Designing a nanobody against a Dermacentor TNF receptor-associated factor 6-like protein

A protein surface that mixes nonpolar side chains with charges and exposed backbone poses a double problem: a binder must cover the greasy parts while compensating any polar group it deprives of water. The site considered here, on the TNF receptor-associated factor 6-like protein of Dermacentor, is such a mixture. Every structure and binding outcome below comes from computation rather than experiment.

The target sequence, which may represent a single domain, is: MQATTYTLEGFKCPFVNGRPITFEQPLPSVCVCVNCEVFAADAALLPCRHTLCGRCLKDACDGHSSEHRPPSGWCPLDGEYFVDEEVVDVYFPLEHLMALPVHCFHAGLGCTLDGVLGDLQDHLQECLFGTRAFVLTTRCL

The binder, a nanobody, starts as: QVQLQESGGGLVQPGGSLRLSCAASGSISDFFSMGWYRQPPGKQREWVATIDDEGDTSYADSVKGRFAISRDNAKNTVYLQMNDLKPEDTAVYYCNAFDVDDISWGQGTQVTVSS

Predicted structure:
């Protein structure tokens, strides 16, 4: 199977956001921002069928909004116009993410963790391949 | 493309129950996720519940303990059992399904909770 690495954004779990996580299988592309490539917990599906994370959606609208007009904008990939009413939010639950099989952050050093994302935080406290400078301060769930 | 058709909506009194069905025109066994969203009057569509291909479920906080999502792969159908309905649950309910490359939506079914 083809392991794929994603940077996650918008999950209510500080441990997972903003760091590369390698999943043993690909994740749904409908949750992947076409502009910055993060896997977003709340993704905005445009009428052109491309998806933006919240930050990239806001950026796509900022040059064309007025103080009296809700967001409208253009897809950063294909330039197609959209208005707020055409955007559909797609949600990926944290609970489903935490059950997915992942590699340890130290797999490149030989760690063979065979577990799910929800186990990774506890594993990293004891991982023999990691540095002692790795500190986990917040538990998720 | 898989086509999705919702049914089971209607008018119900507060505290009542409804069961929504989402029938697929093809196999649902390969979808990563199937779920229910709703659009209250004058508001954006919001997530309600999701069931993954292993049968694990997740719910929005506003419906936990009252709604139950389930699936029957042999019938290519996803269900939403809605109990203890409140006026705030009034909305058009949409079924969806997605896999790695694709997302499908139903046309929606109206649920109205009113005395």
């Amino acid at each position: 199977m083809q392991a794929t690495t994603y940077t996650l954004e918008g999950f209510k779990c500080p441990f997972v956001n903003g760091r590369p996580i390698t999943f043993e299988q690909p994740l749904p592309s409908v949750c992947v921002c076409v502009n910055c490539e993060v896997f977003a917990a709340d993704a905005a599906l445009l009428p052109c069928r491309h998806t933006l994370c919240g930050r990239c959606l806001k950026d796509a609208c900022d040059g064309h909004s007025s103080e009296h007009r809700p967001p409208s904008g253009w897809c950063p990939l294909d330039g197609e116009y959209f208005v707020d009413e055409e955007v559909v939010d797609v949600y990926f639950p944290l609970e489903h993410l935490m059950a997915l099989p992942v590699h340890c952050f130290h797999a490149g050093l030989g760690c063979t963790l065979d577990g799910v994302l929800g186990d990774l935080q506890d594993h990293l406290q004891e991982c023999l391949f990691g540095t002692r400078a790795f500190v986990l301060t917040t538990r998720c769930l | 493309q898989v086509q999705l058709q919702e049914s089971g909506g209607g008018l119900v009194q507060p505290g009542g129950s409804l069961r929504l069905s989402c029938a697929a025109s093809g196999s649902i066994s390969d979808f990563f996720s199937m779920g229910w969203y709703r659009q209250p009057p004058g508001k954006q569509r919001e997530w309600v519940a999701t069931i993954d291909d292993e049968g694990d479920t997740s719910y929005a906080d506003s419906v936990k303990g009252r709604f139950a999502i389930s699936r029957d792969n042999a019938k290519n159908t996803v269900y939403l059992q809605m109990n203890d309905l409140k006026p705030e649950d009034t909305a058009v309910y949409y079924c969806n399904a997605f896999d790695v490359d694709d997302i499908s939506w139903g046309q929606g079914t109206q649920v109205t909770v009113s005395s």

Residues are numbered sequentially along each chain, not by an antibody scheme. Each round makes one mutation in the parent sequence, meaning the best design so far. The starting design has no reliably modelled placement on the target, so its residues cannot be assigned contacts.

The first round puts phenylalanine in place of Val100, in CDR3, the binder's third recognition loop. One would expect this variant to bind about as tightly as the parent sequence, which is retained. Phe100 lies against target Pro26 and Leu27, and its backbone hydrogen bonds with target Ser29. Backbone bonding needs no aromatic ring, which may be why the larger side chain adds little.

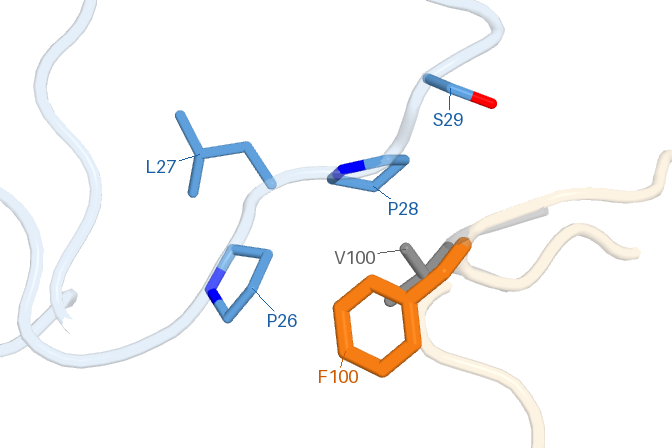
Phenylalanine in place of Val100 near target Pro26, Leu27, Pro28 and Ser29, with the old side chain gray, the new one orange and target residues blue. In every panel, a dashed line is a polar contact in that particular model; only those that persist from model to model count as bonds in the text.

In CDR1, the next mutation is glycine in place of Phe32. Predicted binding is weaker, and the variant has no dependable placement. Glycine both removes the side chain and loosens the backbone, and either could be responsible.

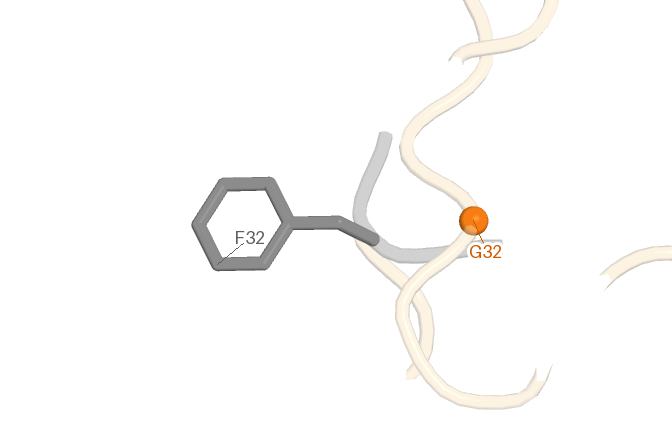
Glycine in place of Phe32, with the old binder superimposed on the new pose.

With glutamate in place of Ser58, in CDR2, the computed result is a loss relative to the parent sequence. A longer, charged side chain may be hard to accommodate, but there are no trustworthy contacts to confirm this.

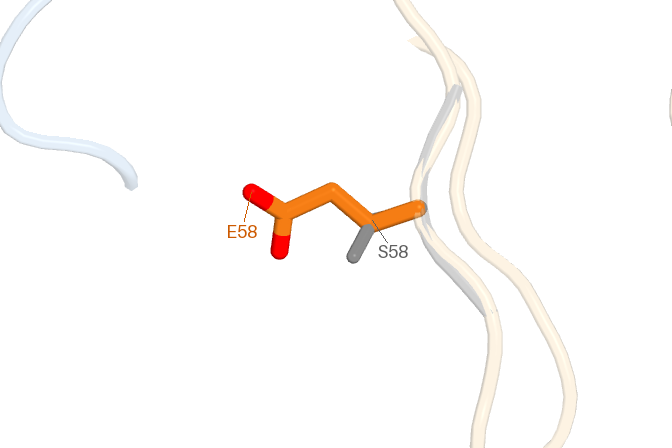
Glutamate in place of Ser58, with the old binder superimposed on the new pose.

Isoleucine in place of Thr50, also in CDR2, exchanges a hydroxyl for more hydrocarbon. One would expect this variant to bind more weakly. Its position on the target remains uncertain, so lost polarity cannot be distinguished from added bulk as the cause.

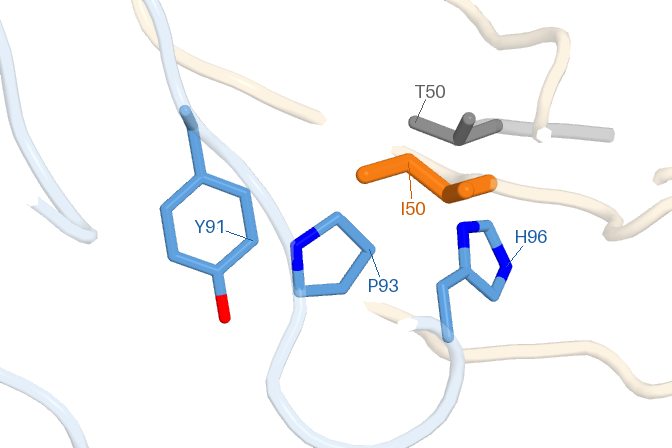
Isoleucine in place of Thr50, near target Tyr91, Pro93 and His96.

Serine in place of Asp101 removes a negative charge from CDR3. Modelled binding is about the same, and the parent sequence stands. No clear binding mode emerges, suggesting that this charge is not the main obstacle.

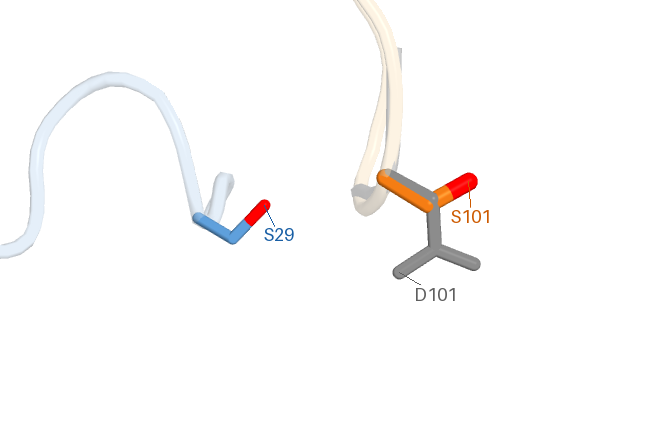
Serine in place of Asp101, near target Ser29.

Tyrosine in place of Phe98 adds a hydroxyl to a CDR3 ring. The predicted result is a loss of binding. Burying an unpaired hydroxyl would be costly, although without a settled complex this is conjecture.

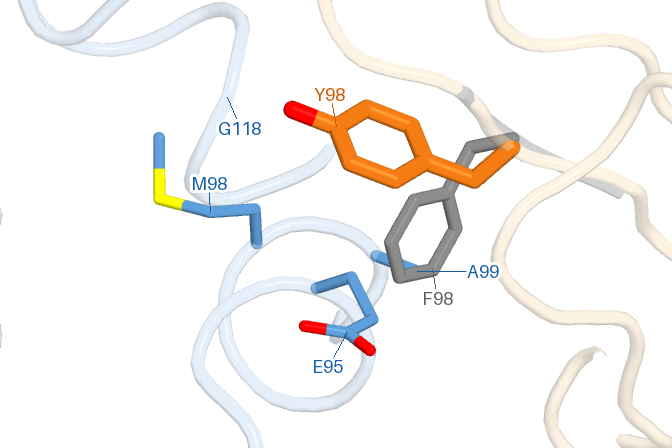
Tyrosine in place of Phe98, with the old binder superimposed on the new pose near target Glu95, Met98, Ala99 and Gly118.

Phenylalanine in place of Ser33 enlarges a small polar side chain in CDR1. One would expect this variant to bind more tightly, and it becomes the parent sequence. The binder now has a defined placement, with Phe33 against target Phe92, Pro93 and His96. A broad aromatic face suits these rings and plausibly anchors the complex.

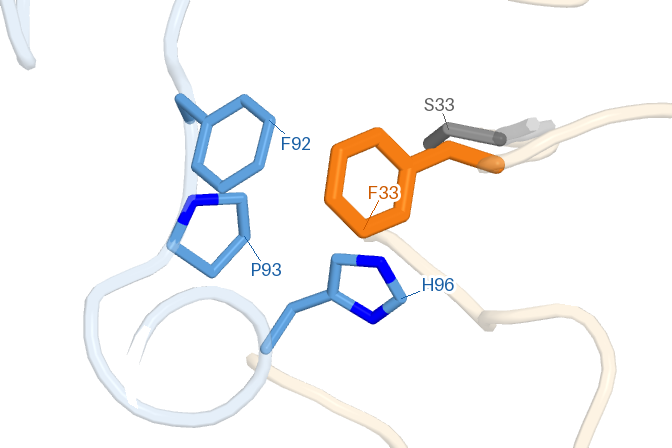
Phenylalanine in place of Ser33, near target Phe92, Pro93 and His96.

The next round puts tryptophan in place of Ile103, a CDR3 residue resting on target Val30 and Val90. Predicted binding is weaker. The placement becomes uncertain again, perhaps because the indole is too large for the space beside the valines.

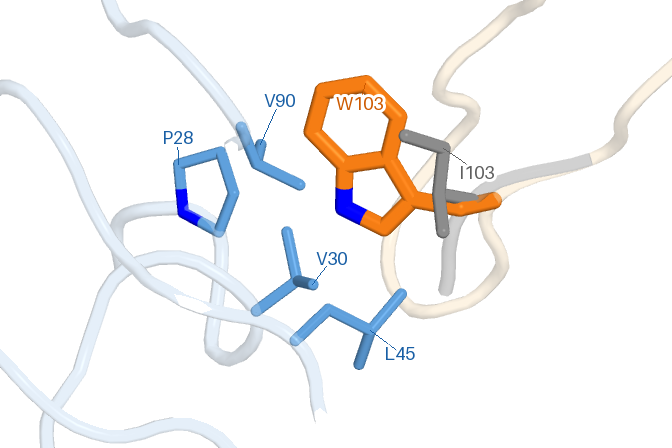
Tryptophan in place of Ile103, overlaid on the earlier pose near target Pro28, Val30, Leu45 and Val90.

Proline in place of Phe98 alters a residue that now contacts target Pro28, Val30 and Val90. The computed result is a large loss, and no reliable complex remains. Proline removes the aromatic surface and may distort CDR3. Together with the earlier tyrosine result, this suggests a preference for a wholly nonpolar aromatic ring.

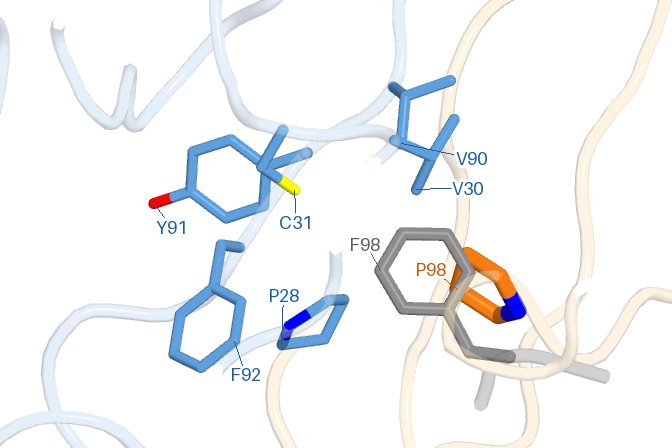
Proline in place of Phe98, overlaid on the earlier pose near target residues including Pro28, Val30 and Val90.

Phenylalanine in place of Tyr59 changes a CDR2 residue with no persistent target contact. One would expect about equally tight binding, and the mutation is not kept. Phe59 also fails to engage the target, so the hydroxyl probably matters little to recognition.

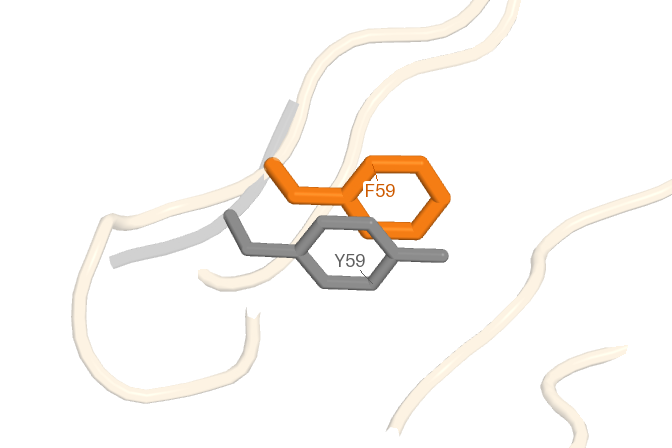
Phenylalanine in place of Tyr59, with no target residue near enough to show.

Threonine in place of Ile103 revisits the contact with target Val30 and Val90. Modelled binding is weaker, and the binding mode is no longer clear. Threonine is branched like isoleucine but shorter and more polar. Since tryptophan also loses, the valines appear to favor a nonpolar partner of intermediate size.

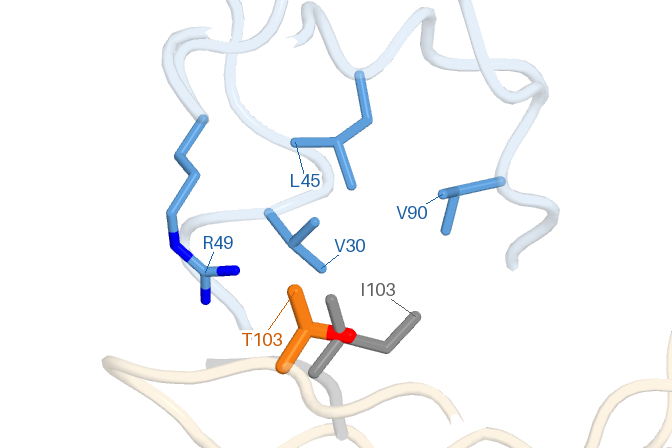
Threonine in place of Ile103, near target Val30, Leu45, Arg49 and Val90.

Threonine in place of Phe33 replaces the ring lying against target Phe92, Pro93 and His96. The predicted result is a large loss relative to the parent sequence. Like the original serine, threonine leaves the binder without a definite placement, probably because it cannot span this patch.

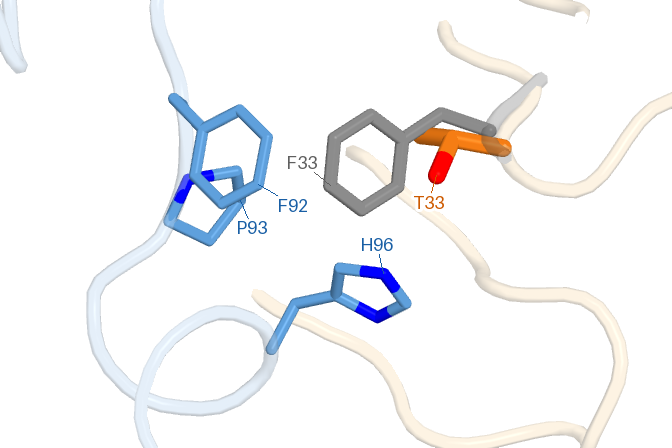
Threonine in place of Phe33, overlaid on the earlier pose near target Phe92, Pro93 and His96.

Valine in place of Phe32 changes the neighboring residue, which touches target Pro28. One would expect binding about as tight as before, and the parent sequence is retained. Val32 makes no lasting contact, while binder Phe33 gains target Pro28 and gives up Pro93. That shift may compensate for the missing ring. The earlier loss with glycine could reflect loop flexibility, though that variant also lacks Phe33.

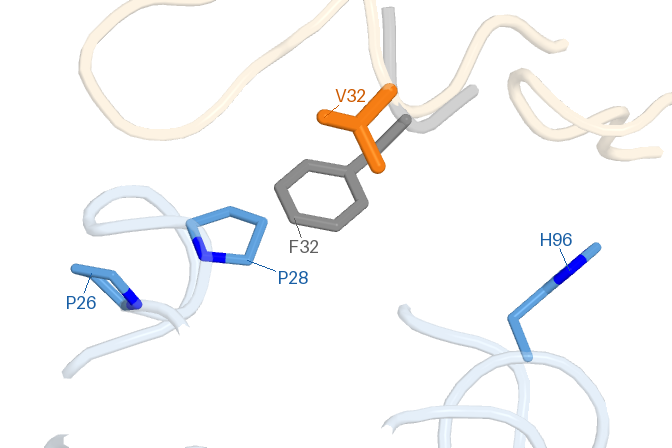
Valine in place of Phe32, near target Pro26, Pro28 and His96.

Valine in place of Phe33 offers target Phe92, Pro93 and His96 an aliphatic partner instead of an aromatic one. Predicted binding is far weaker, with no dependable placement. Serine, threonine and valine all fall short of phenylalanine, suggesting that this position needs reach or a flat face as well as nonpolar character.

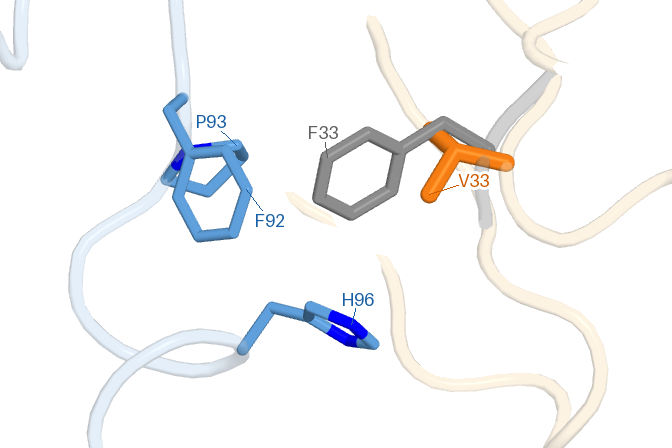
Valine in place of Phe33, overlaid on the earlier pose near target Phe92, Pro93 and His96.

Leucine in place of Asp56 changes a CDR2 residue that has no consistent contact with the target. The computed result is a large gain, and the mutation joins Phe33 in the parent sequence. Leu56 rests against target His96, and binder framework residue Tyr37 now meets target Val90. Leucine probably covers the histidine ring without the cost of stripping water from a carboxylate.

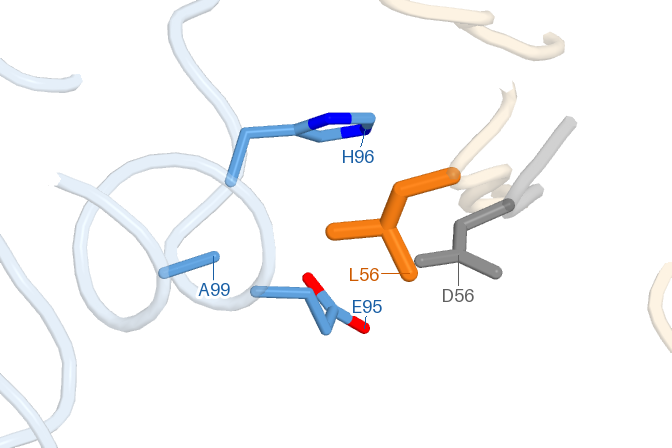
Leucine in place of Asp56, near target Glu95, His96 and Ala99.

Asparagine in place of Leu56 brings an amide to that contact with target His96. One would expect this variant to bind far more weakly. Asn56 only grazes the histidine, and a backbone hydrogen bond between binder Ile103 and target Arg49 disappears. Because neutral asparagine also does poorly, leucine's advantage seems to lie in nonpolar packing more than in charge removal.

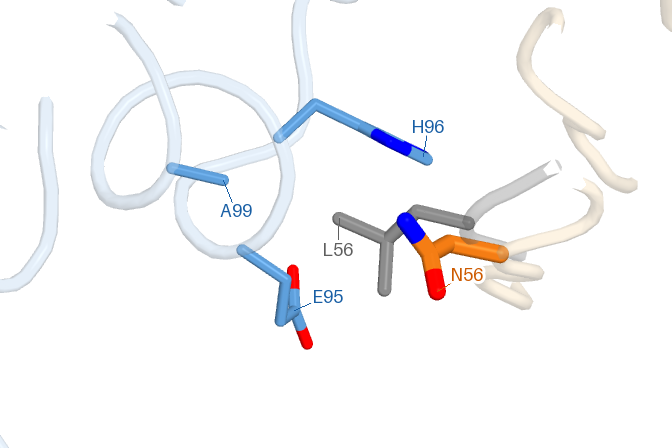
Asparagine in place of Leu56, near target Glu95, His96 and Ala99.

Glutamate in place of Asp99 lengthens a CDR3 side chain that only brushes target Pro28. Predicted binding is stronger, and the mutation is kept. Glu99 touches that proline just as lightly, so the contacts do not explain the gain.

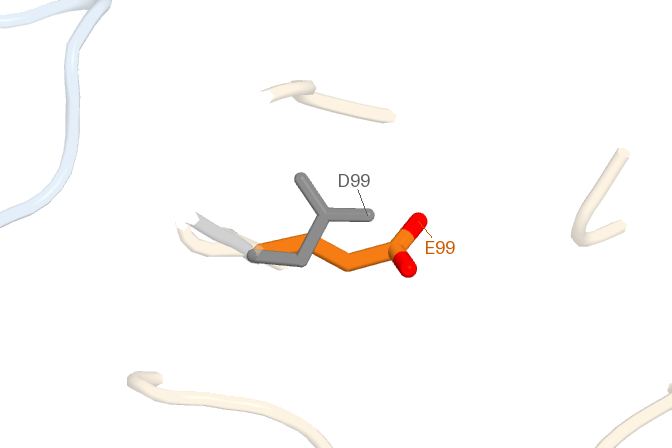
Glutamate in place of Asp99, with no target residue near enough to show.

The best design overall carries phenylalanine in place of Ser33, leucine in place of Asp56 and glutamate in place of Asp99. It is predicted to bind far better than the starting design, through a confidently modelled interface.

Its sequence is: QVQLQESGGGLVQPGGSLRLSCAASGSISDFFFMGWYRQPPGKQREWVATIDDEGLTSYADSVKGRFAISRDNAKNTVYLQMNDLKPEDTAVYYCNAFEVDDISWGQGTQVTVSS

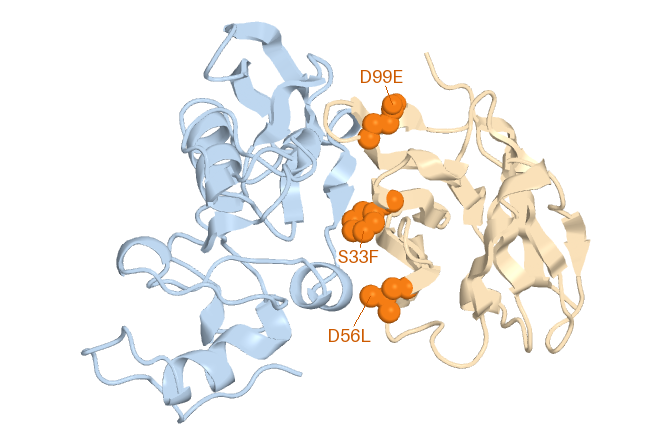
The whole final complex, with the target pale blue, the binder pale orange and the mutated side chains as orange spheres.

Against this target, the predictions favor nonpolar cover of two neighboring patches. The first, target Phe92, Pro93 and His96, is best served by an aromatic ring at binder position 33 and a leucine-like side chain at 56. In the final model, binder Thr50, Asp52 and Ser58 also surround that histidine, the latter two hydrogen bonding to it. The second patch, target Pro28, Val30 and Val90, favors phenylalanine at binder position 98 and a medium aliphatic residue at 103.

Around these patches, the backbone of binder Val100 pairs with target Ser29, and binder Asp102 forms a salt bridge with target Arg49. Binder framework residues Tyr37, Trp47 and Trp105 pack along the target from Val88 to Pro93, although neither they nor Asp102 are tested by mutation. Glutamate is favored at binder position 99 for unclear reasons, while positions 32, 59, 100 and 101 each tolerate a substitution.

The predictions argue against small residues at binder position 33, polar ones at 56, proline at 98, and bulky or polar ones at 103. On evidence from the poorly placed starting design alone, they also disfavor glycine at 32, isoleucine at 50, glutamate at 58 and tyrosine at 98.